Student: The target is a DUF1735 domain-containing protein from Hymenobacter: MNALPKRLLLLLAGLGLLAGCKKDLDTYYTPQNAPGFFNIGILGTTFNTTFATKYGPGKSIPITVAYNQTDNPATVTVFQATKTDSMQVGSYPVSGSFNQTFQTTTQTIPYVVPTTYALNTAVRLDITMTFADGAQRRRRINYTIAN
The starting nanobody, numbered sequentially along its chain, is: QVQLVESGGGLVQPGGSLRLSCVASGFTSSNNPFIYYGWFRQAPGKEREGLSRIFYLDPSYTSYSDSVKGRFTISRDNAKNTVYLQMNSLKPEDTAVYYCARFGPNDEDEPDYAYWGQGTQVTVSS

Structure prediction before any mutation:
Amino acid sequence: MNALPKRLLLLLAGLGLLAGCKKDLDTYYTPQNAPGFFNIGILGTTFNTTFATKYGPGKSIPITVAYNQTDNPATVTVFQATKTDSMQVGSYPVSGSFNQTFQTTTQTIPYVVPTTYALNTAVRLDITMTFADGAQRRRRINYTIAN
Amino acid sequence: QVQLVESGGGLVQPGGSLRLSCVASGFTSSNNPFIYYGWFRQAPGKEREGLSRIFYLDPSYTSYSDSVKGRFTISRDNAKNTVYLQMNSLKPEDTAVYYCARFGPNDEDEPDYAYWGQGTQVTVSS
Repeated sequence: MNALPKRLLLLLAGLGLLAGCKKDLDTYYTPQNAPGFFNIGILGTTFNTTFATKYGPGKSIPITVAYNQTDNPATVTVFQATKTDSMQVGSYPVSGSFNQTFQTTTQTIPYVVPTTYALNTAVRLDITMTFADGAQRRRRINYTIAN
Repeated sequence: QVQLVESGGGLVQPGGSLRLSCVASGFTSSNNPFIYYGWFRQAPGKEREGLSRIFYLDPSYTSYSDSVKGRFTISRDNAKNTVYLQMNSLKPEDTAVYYCARFGPNDEDEPDYAYWGQGTQVTVSS
């Protein structure tokens, strides 16, 4: 039996004193009408079958970002990190358009899984919106390079 | 109080079909376009496996694992707050407990925020 575990709950309880221990998913992501709304998603037909996401070397992974134009968003940057290095791999001025389906502005950011690392390398992507006033919001994708 | 409740499991012969339902209650409306509902399963001695997902805000955005693509169909009835999994051409290897989940994008830090149902047993046997 996987004890979901008192040790993990203790860590969350220590960090959660201000807002309660475990919030529902809707409070984890920025609400669309909140100032500084910025969320990401990988929209497509491919479904990774675990929460531990895996992508093959050279795979194109278009990343959809969502934001409100009224917050004066300026630039989306993509940082890629492994255990051994970190680098900016993209910088994109906001150029999104209103999406009637999602009722918000969306923009697709290109991303290609690097081919220069060994299989089973853990990769973190930090996708950051910078607003005109310098405020930032960051979202993260973690994946492992695997065929 | 938030809750996901699965139903529709049972015993079926190979080649048969079942339709699972997942009723979601207690969740506030969300304007986050990247909230998913999905179906997972776990067979004895195996790790939990994701089968299909559907966007909360746009039920035309669906995804499937290769193991079920073409046989299983996810859908949602917004008026009933219900997510369905239509399972056709069932095989003995589909025998498992099936779970409904509400979760966000593929981010390893987010499994602690996912909501899970209690599960429904599906058994495919002659």

Tutor: All structures and binding effects here come from computation, not measurement.

Student: The first trial replaces G with W at position 104 in the binder's CDR3, where glycine just grazes target Y29. Is binding predicted to drop?

Tutor: Yes, it is predicted to drop, so the start remains the working design. The variant has no reliable pose, so crowding by tryptophan is only a guess.

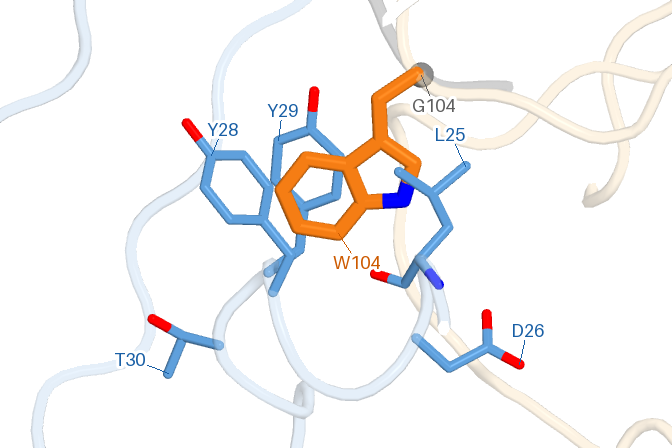
G to W at position 104, overlaid on the earlier pose, with the old residue gray, the new orange, and target residues including D26 and Y29 blue. Only one of the repeated predictions is pictured each time, with dashes for its possible hydrogen bonds; some don't hold up in repeat predictions, and the text doesn't count them.

Student: In CDR1, binder I35 rests against target Y29. How does I to L at position 35 alter the interaction?

Tutor: The predicted interaction is diminished, so isoleucine stays. No dependable pose emerges, though isoleucine's branching may fit better here.

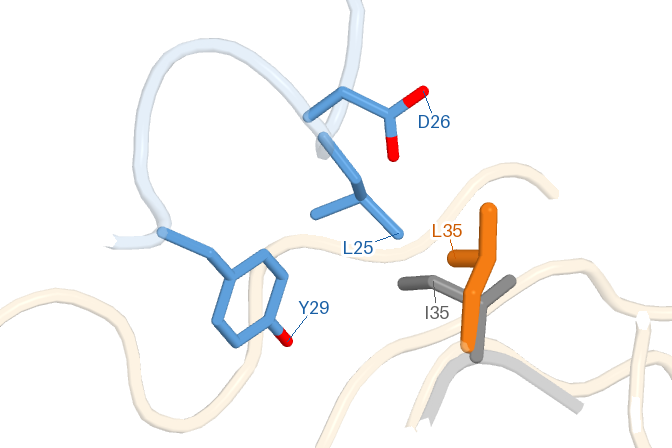
I to L at position 35, beside target L25, D26 and Y29.

Student: Binder F55 in CDR2 touches target L43 and F102. Does F to L at position 55 strengthen the hold?

Tutor: Yes, predicted binding strengthens greatly, and this becomes the working design. Leucine keeps both partners, while binder D58 reaches target F102 and binder Y115 hydrogen-bonds to target D24. A smaller hydrophobic side chain probably settles more easily against this patch.

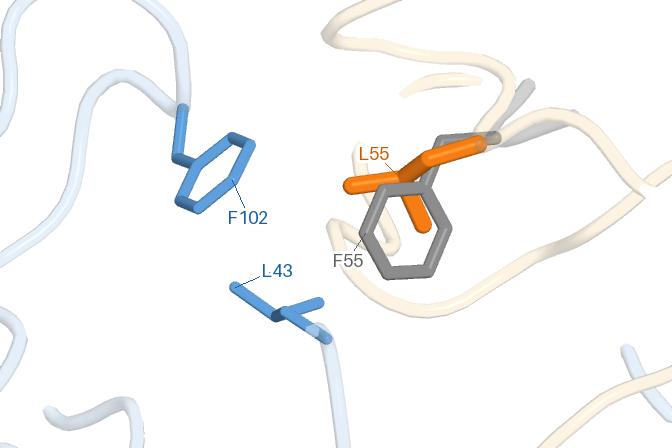
F to L at position 55, beside target L43 and F102.

Student: Binder S29 in CDR1 brushes target D26. Does S to N at position 29 make a better or worse binder?

Tutor: Neither; it is predicted to stay comparable, so serine remains. Asparagine finds no steady partner, suggesting this position contributes little.

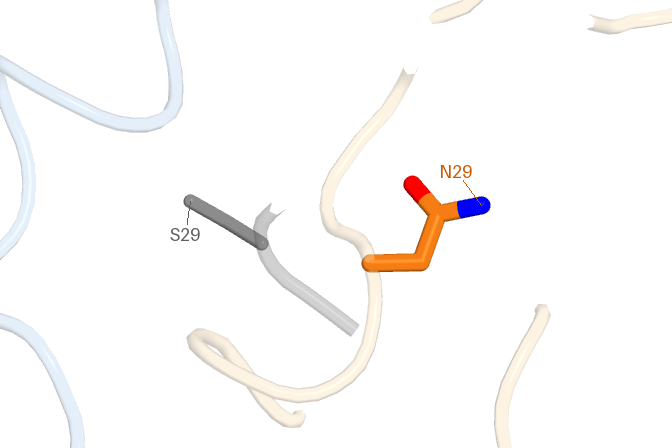
S to N at position 29, with no target residue close enough to draw.

Student: Binder D109 in CDR3 forms a salt bridge with target R140. Assume D to P at position 109: is binding predicted to drop?

Tutor: No, it is predicted to stay level, and aspartate is kept. Proline lies against target L25, perhaps offsetting the lost charge pairing.

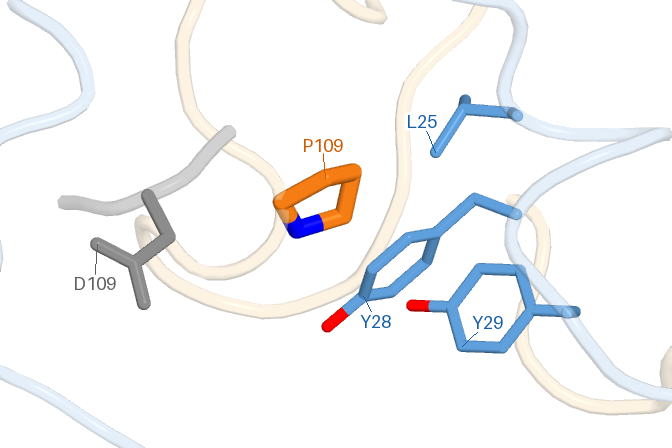
D to P at position 109, near target L25, Y28 and Y29.

Student: One trial combines G to T at position 26 in CDR1 with D to E at position 107 and Y to F at position 113 in CDR3. The glycine has no steady contact, the aspartate grazes target R140 and N142, and the tyrosine meets target K23, L25 and Y28. How does the interaction change?

Tutor: The predicted interaction is enhanced, and all three join the working design. Threonine has no steady partner, glutamate brushes target T53, and phenylalanine keeps tyrosine's neighbours. Binder S30 and N31 gain hydrogen bonds to target D26, which may help, but no single replacement can be credited.

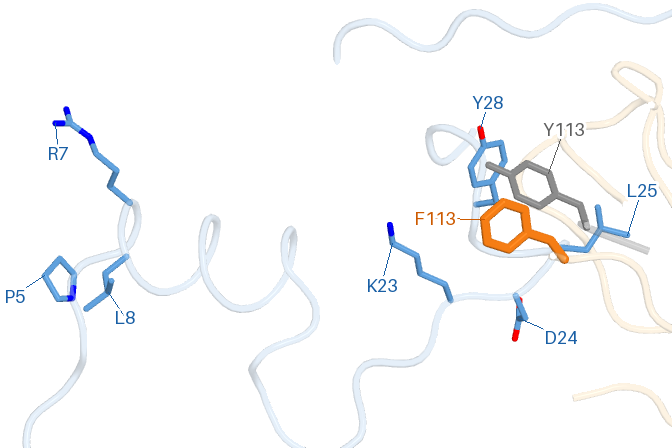
Y to F at position 113, near target K23, L25 and Y28.

Student: Binder L55 sits against target L43 and F102. Does L to F at position 55 strengthen the hold now?

Tutor: No, predicted binding gets much weaker, so leucine stays. Phenylalanine touches the same pair, but binder S30 and N31 lose their bonds to target D26. This again suggests that the ring's bulk disturbs how the binder sits.

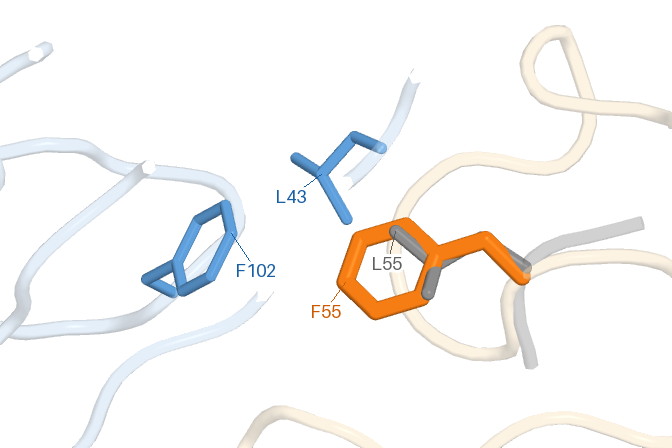
L to F at position 55, beside target L43 and F102.

Student: Binder F34 in CDR1 nestles among target N39, I40, G41, L43, T64, A66 and F102. Is the binder better or worse with F to L at position 34?

Tutor: Worse, by prediction, so phenylalanine stays. Leucine retains only target I40 and F102, and is probably too small to cover this broad patch.

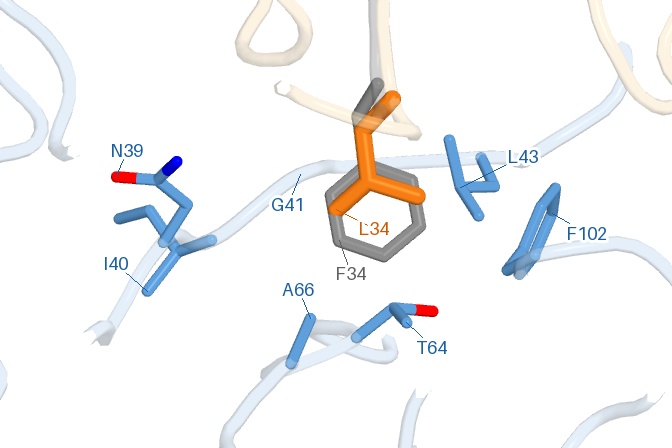
F to L at position 34, among target N39, I40, A66 and F102.

Student: Binder P105 in CDR3 leans on target I40 and G41. Assume P to D at position 105: is binding predicted to drop?

Tutor: No, it is predicted to rise, giving a new working design. The pose shifts, and aspartate touches target G41 and hydrogen-bonds to the backbone of target I42. Binder E107 also pairs backbones with target R140. These gains plausibly outweigh the bonds lost at target D26.

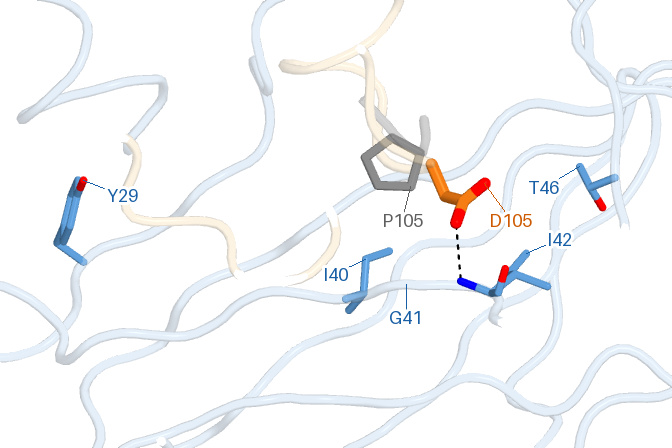
P to D at position 105, beside target I40, G41 and I42.

Student: Besides that backbone pairing, binder E107 now has a salt bridge to target R140 and a hydrogen bond to target N142. How does E to D at position 107 alter the interaction?

Tutor: The predicted strength is essentially unaltered, so glutamate stays. In a shifted pose, aspartate loses those two links but keeps the backbone bond and packing with target R140, which may matter more.

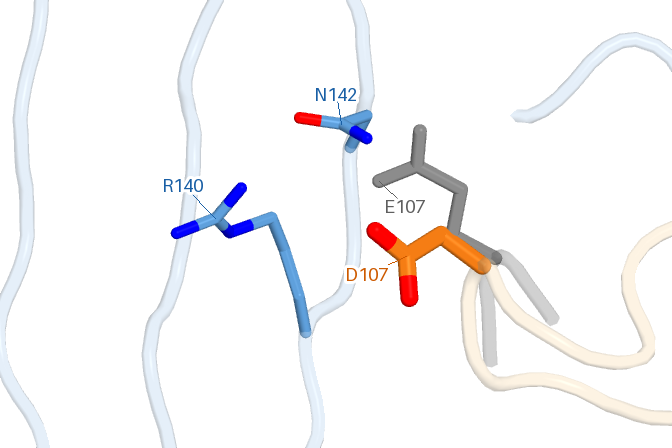
E to D at position 107, beside target R140 and N142.

Student: Binder F113 now has no steady target contact. Does F to V at position 113 strengthen the hold?

Tutor: No, predicted binding gets weaker, and phenylalanine remains. Valine also lacks a partner, so direct contacts don't explain it. The pose shifts and binder D105 loses its bond to target I42, so the ring may support CDR3's shape.

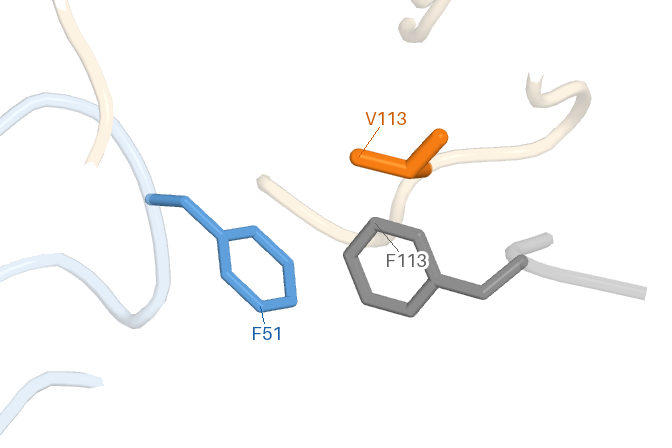
F to V at position 113, with target F51.

Student: Binder N32 in CDR1 rests on target N39. Does N to G at position 32 make a better or worse binder?

Tutor: A worse one is predicted, so asparagine stays. Glycine only skims target Y29, Q32 and N39, and the pose moves. Removing the side chain probably costs packing and loosens the loop.

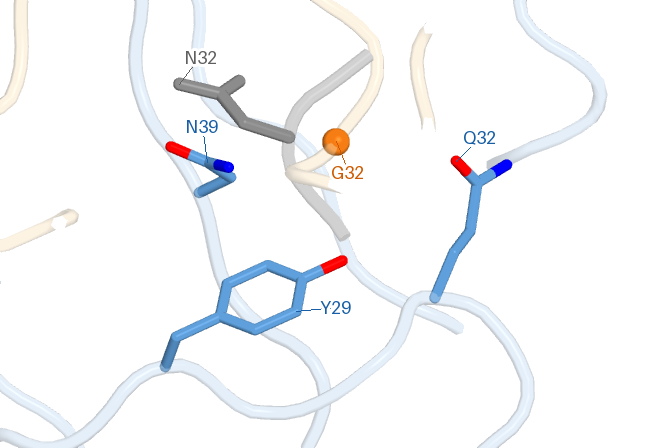
N to G at position 32, near target Y29, Q32 and N39.

Student: The patch under binder F34 now includes target V65. Assume F to G at position 34: is binding predicted to drop?

Tutor: Yes, it is predicted to drop sharply, and the working design stands. Glycine makes only a backbone hydrogen bond with target I40. Binder P33 picks up target N39, I40 and A66, but apparently cannot replace the ring.

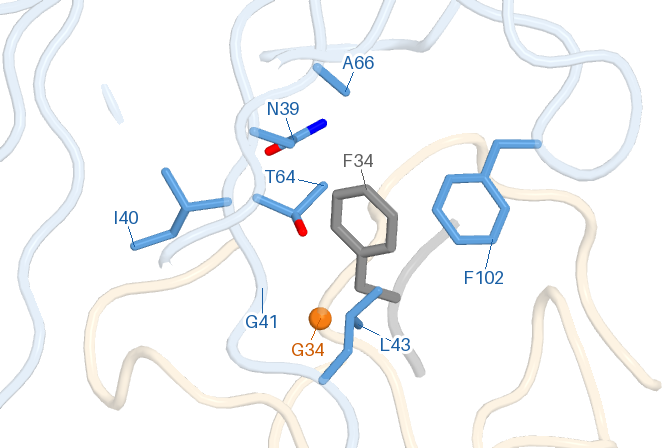
F to G at position 34, among target N39, I40, L43 and A66.

Student: Another trial combines F to M at position 34, Y to N at position 36 and F to Y at position 113. Binder F34 covers its patch, binder Y36 in CDR1 hydrogen-bonds to target I42's backbone, and binder F113 has no steady partner. How does the interaction change?

Tutor: The predicted interaction is greatly diminished, so none is kept. The pose shifts, methionine misses target N39, V65 and A66, and asparagine loses the backbone bond. Tyrosine hydrogen-bonds to target K23 and touches target Y28. The CDR1 losses may dominate, but the effects cannot be separated.

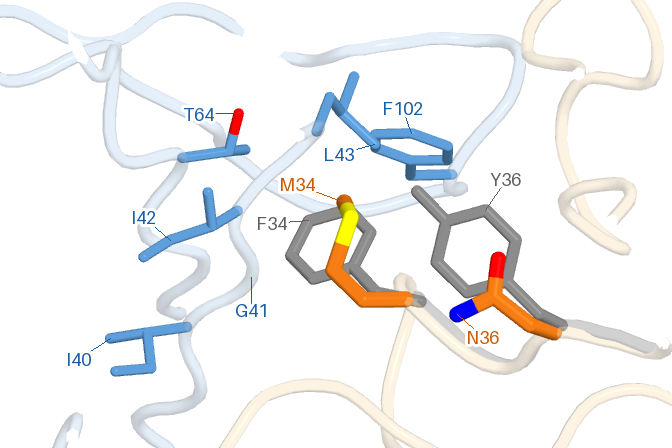
F to M at position 34 and Y to N at position 36, near target I40, I42, L43 and F102.

Student: Binder E110 in CDR3 lightly touches target N142. Does E to Q at position 110 strengthen the hold?

Tutor: Yes, predicted binding strengthens, and glutamine joins the working design. It lies against target N142 and hydrogen-bonds to its backbone, although binder E107 loses its salt bridge. The amide can donate a hydrogen bond where glutamate cannot, which may explain the gain.

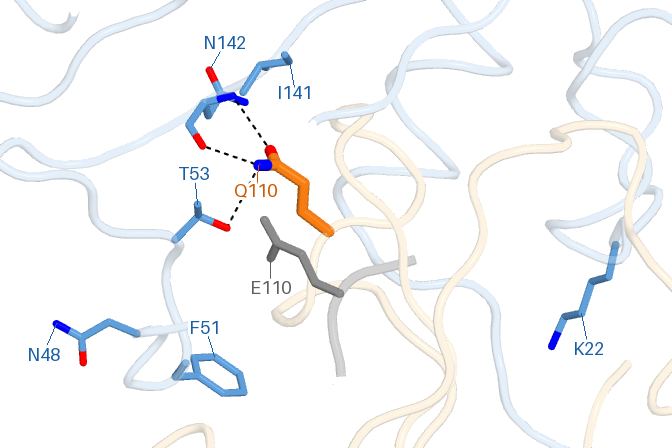
E to Q at position 110, near target I141 and N142.

Student: Which design ranks best overall?

Tutor: This working design, predicted to bind far better than the start. It carries T26, L55, D105, E107, Q110 and F113: QVQLVESGGGLVQPGGSLRLSCVASTFTSSNNPFIYYGWFRQAPGKEREGLSRILYLDPSYTSYSDSVKGRFTISRDNAKNTVYLQMNSLKPEDTAVYYCARFGDNEEDQPDFAYWGQGTQVTVSS

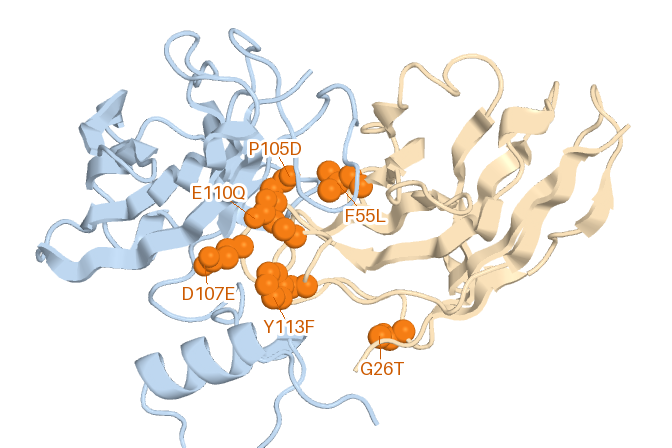
The final complex, with the target pale blue, the binder pale orange, and side chains differing from the start as orange spheres.

Student: What does this target want from a binder?

Tutor: The predictions favor phenylalanine at binder position 34, spread across the target's strands, and the smaller leucine at 55 against target L43 and F102. In CDR3 they favor polar groups that reach the target's backbone: aspartate at 105 and glutamine at 110. Either acidic residue serves at 107. Binder Y36 also bonds to the target's backbone, though no trial isolates its value.

They also favor keeping binder N32, I35, G104 and F113. Above all, they argue against stripping the ring from position 34 or placing phenylalanine at 55.